# Replacements in an antibody Fv directed at a GFA family protein

The target is a GFA family protein from Sphingomonadaceae.

Target sequence: MIIASCHCGGVELELPRAPEEILQCNCSICRKSGFMGVYYRDGEVAVRGAVDGYVRSDMAEPPCMTMWRCKTCGILTHWTLLDEWPYADMPRPDRMGVNARLLDPALIEGLPVQHNDGASM

Starting Fv, numbered sequentially along each chain: VH: QVQLQESGAELMKPGASVKLSCKTSGYDFTDFNIEWLKQRPGHGLEWVGEIDPKSGTTKYNEKFKGRATFTADTSSNMAYMQLSSLTTEDSAIYYCARHLGKWSPFLHYWGQGTSVTVSS VL: DIVMTQSPSSLSVSAGEKVTLSCKSSQSALFRIFGYHYLAWYQQKPGQAPKLLIYGASYRKSGVPDRFTGSGSGTDFTLTISSVQAEDLAVYYCQNADRGTTTFGAGTKLELK

All structures and changes in binding described here come from prediction, not measurement.

## VH Trp103→Lys and VL Phe34→Glu

Combining VH Trp103→Lys with VL Phe34→Glu greatly reduces predicted binding. In the starting Fv, the tryptophan lies against target Ala60, Glu61, Pro86 and Tyr87. The phenylalanine occupies a hydrophobic pocket formed by target Met59, Met65, Leu81, Trp85, Tyr87, Met90 and Pro93.

The design yields no reliable model of the complex. Charged groups probably suit these largely nonpolar surfaces poorly, although neither replacement is isolated. The starting Fv remains the parent sequence, on which the next design is built.

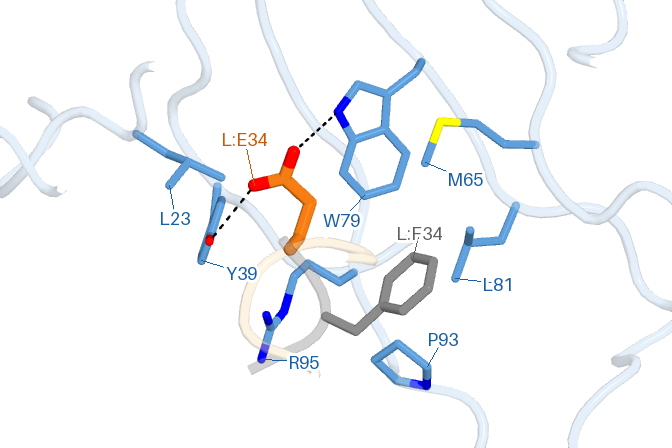
VL Phe34→Glu, with the old side chain in gray, the new one in orange, and target residues including Met65, Trp79 and Leu81 in blue. Each close-up shows one of several predicted models, with close polar atoms joined by dashes; the text counts only contacts that most of the models share.

## VL Arg32→Lys

VL Arg32→Lys has a negative predicted effect and is not kept. Lysine preserves the contact with target Leu23 and the backbone hydrogen bond to target Arg95, but loses arginine's packing and hydrogen bond with target Gln114. VH Trp103 also loses its hydrogen bond to the backbone of target Glu61. Conserving the positive charge thus appears insufficient.

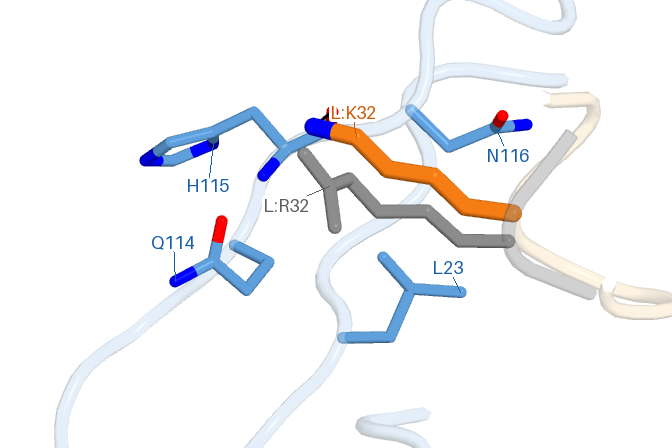
VL Arg32→Lys beside target Leu23, Gln114, His115 and Asn116.

## VH Leu100→Asp and VL Arg32→Leu

With VH Leu100→Asp and VL Arg32→Leu, predicted binding is improved. VL Leu32 gives up arginine's hydrogen bond to target Gln114, but still rests against target Leu23 and Gln114 and now reaches Asn116. Packing may therefore matter more here than charge. Elsewhere, VL Phe31 gains contact with target Met59 and Tyr87, and VH His108 forms a hydrogen bond to target Asp89.

VH Leu100 only grazes target Asp89, and its replacement brings a like charge nearby, which is normally unfavorable. The individual contributions are unresolved, and both replacements enter the parent sequence.

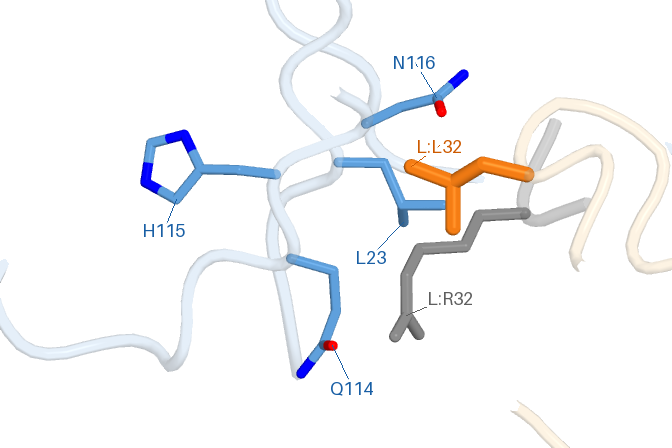
VL Arg32→Leu beside target Leu23, Gln114, His115 and Asn116.

## VH Ser104→Pro and VH His108→Phe

The predicted effect of VH Ser104→Pro with VH His108→Phe is strongly negative. Both original residues hydrogen-bond to target Asp89, and neither new side chain can donate such a bond. Proline may also distort CDR-H3. These explanations are tentative because the complex cannot be modelled with confidence. The parent sequence stands.

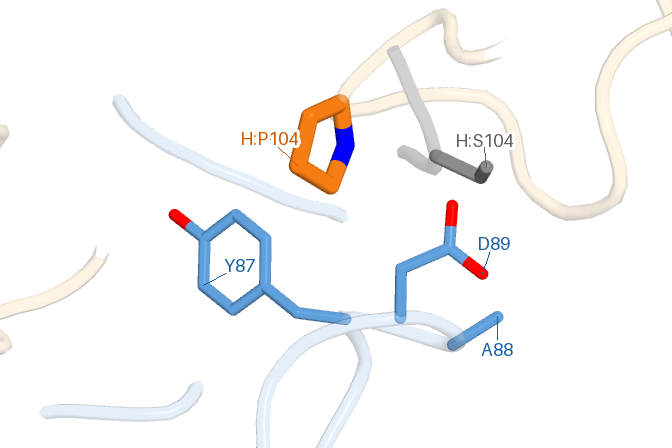
VH Ser104→Pro laid onto the earlier design's pose, with target Tyr87, Ala88 and Asp89.

## VH Trp103→Tyr

VH Trp103→Tyr improves predicted binding and is carried forward. Tyrosine keeps the contacts with target Ala60, Pro86 and Tyr87 and the hydrogen bond to the target Glu61 backbone, although it no longer packs against that residue. The smaller aromatic ring may fit more comfortably, but no new contact explains the gain.

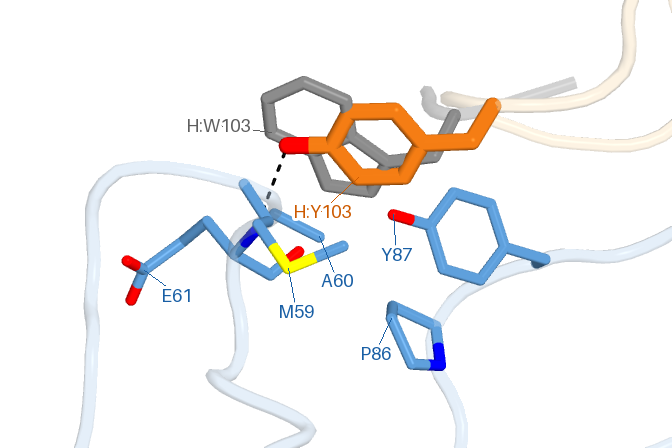
VH Trp103→Tyr among target Met59, Ala60, Glu61, Pro86 and Tyr87.

## VH Phe32→His

VH Phe32→His leaves predicted binding essentially unchanged. Neither residue at this CDR-H1 position makes a persistent contact with the target. VL Phe31 loses its contact with target Tyr87, apparently at little cost. The parent sequence keeps phenylalanine.

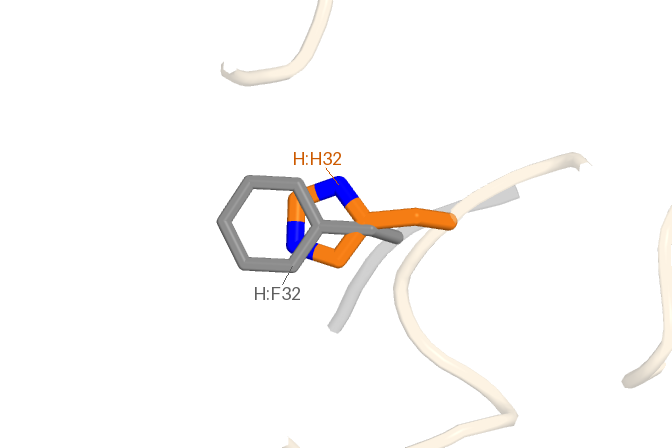
VH Phe32→His, with no target residue close enough to draw.

## VH Lys102→Pro

After VH Lys102→Pro, predicted binding is about the same. Lysine brushes target Glu61, while proline makes equally marginal contact with target Pro86, Tyr87 and Ala88. This side chain seems to contribute little, and the replacement is not adopted.

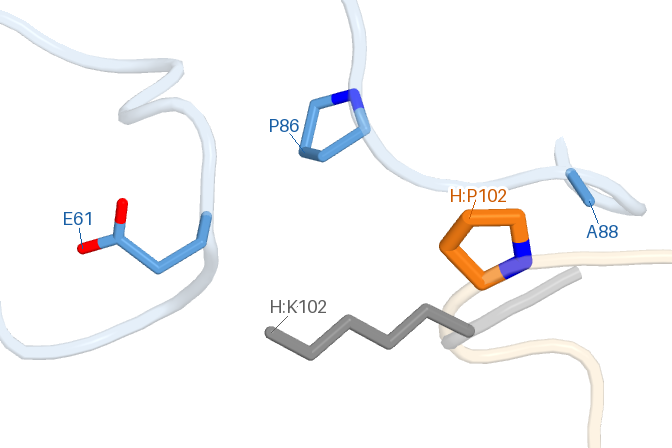
VH Lys102→Pro near target Glu61, Pro86 and Ala88.

## VL Phe34→Thr and VL Tyr55→Met

Together, VL Phe34→Thr and VL Tyr55→Met sharply reduce predicted binding. Threonine is probably too small and polar for the hydrophobic pocket, while methionine removes a framework ring that lies against target Asp89. No dependable binding geometry emerges, and the loss cannot be assigned to either replacement. Both are discarded.

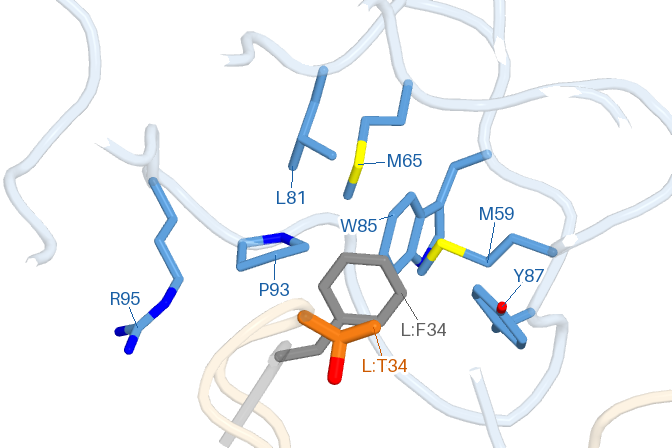
VL Phe34→Thr with target residues including Met59, Met65, Trp85 and Tyr87.

## VH Gly101→Phe and VL Ile33→Gln

Pairing VH Gly101→Phe with VL Ile33→Gln has a positive predicted effect. Glycine scarcely reaches target Ala88, whereas phenylalanine rests on both Ala88 and Asp89. Glutamine retains isoleucine's contact with target Trp79, exchanges target Met65 for Tyr39, and loses the backbone hydrogen bond to target Arg95.

Nearby, the VL Leu30 backbone gains a hydrogen bond to target Gln114, and VL Leu32 reaches target Glu21 and Tyr39. Target Asp89 loses its interactions with VH Phe106 and His108, but is no longer close to the charge of VH Asp100. Added packing and reduced repulsion could both contribute. The pair joins the parent sequence.

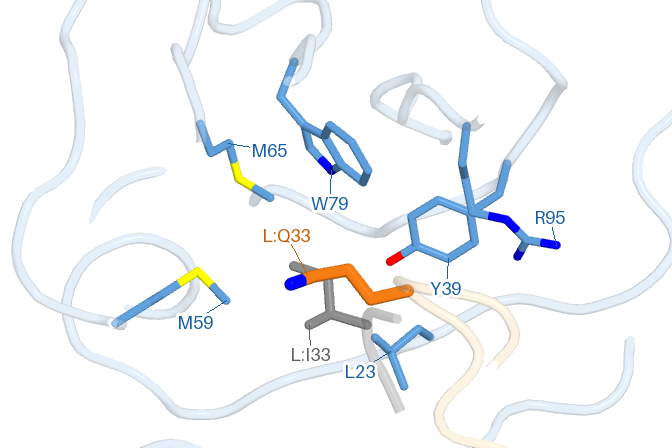
VL Ile33→Gln with target residues including Tyr39, Met65, Trp79 and Arg95.

## VH Phe32→His in the updated parent sequence

Made in this parent sequence, VH Phe32→His greatly reduces predicted binding and is rejected. The position still has no stable target contact. However, VH Tyr103 loses its hydrogen bond to the target Glu61 backbone, and VL Phe34 loses contact with target Tyr87. New contacts, including VH Phe101 with target Tyr87 and VH Tyr103 with target Met59, do not appear to compensate.

Because the same replacement is neutral in the earlier background, its effect may be indirect and depend on how CDR-H3 is arranged.

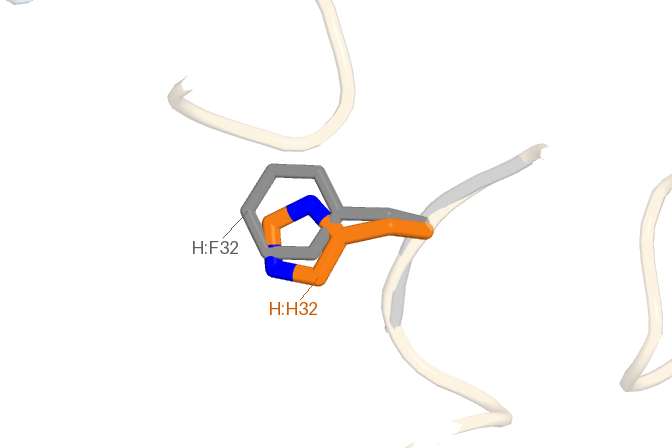
VH Phe32→His, with the old binder laid onto the new pose and no target residue near enough to draw.

## VH Asn33→Tyr and VL Tyr59→Thr

The design carrying VH Asn33→Tyr and VL Tyr59→Thr shows much reduced predicted binding. VH position 33 has no lasting target contact before or after. VL Tyr59 lies against target Pro91, a contact that threonine does not maintain. Losing this aromatic–proline pairing is a plausible cause, although an indirect effect of VH Tyr33 remains possible. Neither is retained.

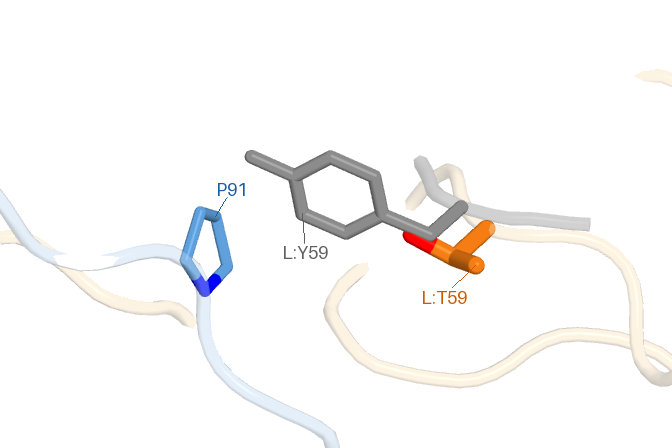
VL Tyr59→Thr beside target Pro91.

## VH Phe32→His and VL Asp98→Asn

For VH Phe32→His combined with VL Asp98→Asn, the predicted effect is strongly negative. Neither original residue engages the target consistently, and the asparagine only skims target Gln114 and Asn116. VH Tyr103 leaves target Ala60, Glu61 and Tyr87 for Met59 and the Asp58 backbone. Since VH His32 alone causes a large predicted loss in this background, the role of VL Asn98 is unclear. The parent sequence is kept.

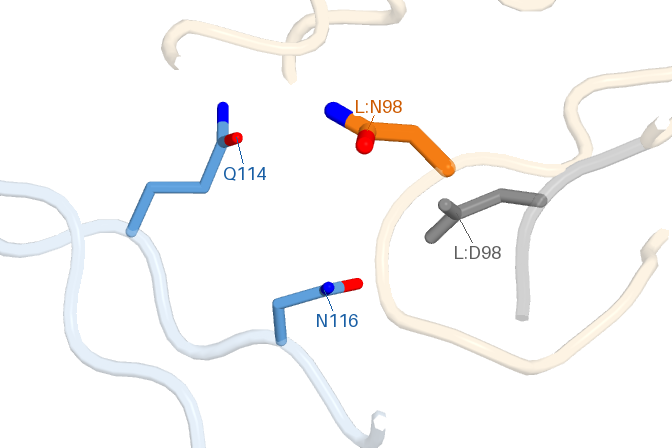
VL Asp98→Asn near target Gln114 and Asn116.

## VH Asp28→Thr and VH Leu107→Phe

VH Asp28→Thr with VH Leu107→Phe reduces predicted binding, so neither is carried forward. Both positions lack sustained target contact in either form, and the only contact gained is between VL Tyr38 and target Met90. The contacts do not explain the decline.

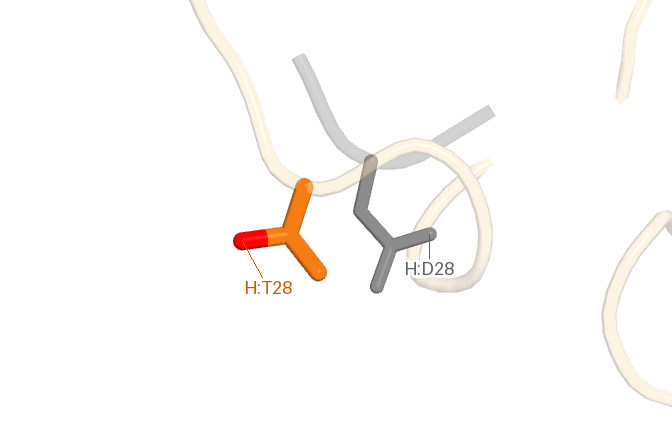
VH Asp28→Thr, with no target residue within drawing range.

## VL Phe34→Ile and VL Tyr55→Phe

With VL Phe34→Ile and VL Tyr55→Phe, predicted binding is greatly reduced. Isoleucine is hydrophobic but may be unable to span the pocket as the flat ring does. Phenylalanine at VL position 55 removes the hydroxyl from a residue contacting target Asp89. The Fv cannot be placed reliably on the target, and either replacement could be responsible. Both are dropped.

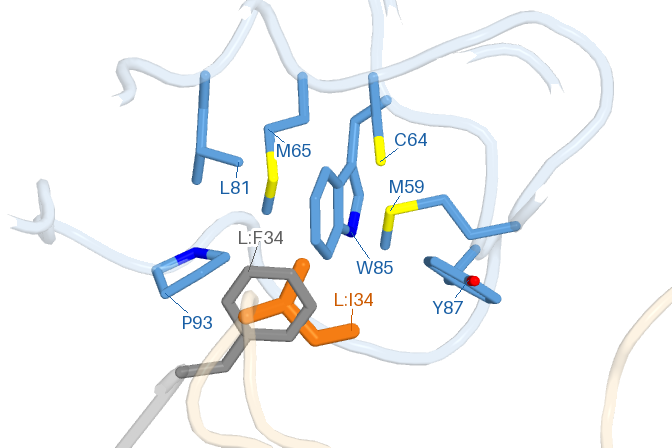
VL Phe34→Ile with target residues including Met59, Met65, Trp85 and Tyr87.

## The resulting Fv

The best design carries VH Leu100→Asp, Gly101→Phe and Trp103→Tyr, together with VL Arg32→Leu and Ile33→Gln. Its predicted binding is greatly improved over the starting Fv, and its interface is modelled with confidence.

Final sequence: VH: QVQLQESGAELMKPGASVKLSCKTSGYDFTDFNIEWLKQRPGHGLEWVGEIDPKSGTTKYNEKFKGRATFTADTSSNMAYMQLSSLTTEDSAIYYCARHDFKYSPFLHYWGQGTSVTVSS VL: DIVMTQSPSSLSVSAGEKVTLSCKSSQSALFLQFGYHYLAWYQQKPGQAPKLLIYGASYRKSGVPDRFTGSGSGTDFTLTISSVQAEDLAVYYCQNADRGTTTFGAGTKLELK

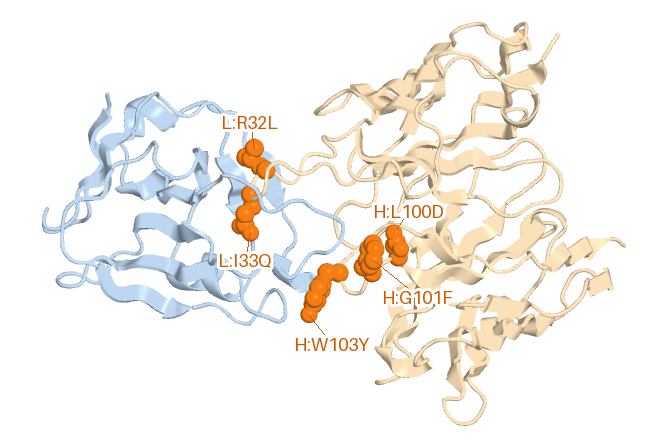
The whole final complex, with the target in pale blue, the binder in pale orange, and side chains that differ from the start as orange spheres.

## What the predictions favor

CDR-L1 and CDR-H3 carry most of the modelled interface. In CDR-L1, the predictions favor aromatic VL Phe34 in the pocket around target Met59, Met65 and Trp85. Every design replacing it fares far worse, though each includes a second replacement. They also favor nonpolar VL Leu32 against target Leu23, and VL Gln33 beside target Tyr39 and Trp79, each as part of a pair.

In CDR-H3, the preferred arrangement places VH Tyr103 against target Ala60 and Tyr87, the VH Phe101 ring over target Ala88 and Asp89, and a hydrogen-bond donor, VH Ser104, at target Asp89. VL Tyr55 and Tyr59 appear worth keeping against target Asp89 and Pro91, respectively.

The predictions argue against charged or smaller nonaromatic side chains at these aromatic sites, and against removing the donors to target Asp89 together. Positions without direct contact, such as VH Phe32, also call for care, because a replacement tolerated in one parent sequence can greatly reduce predicted binding in another.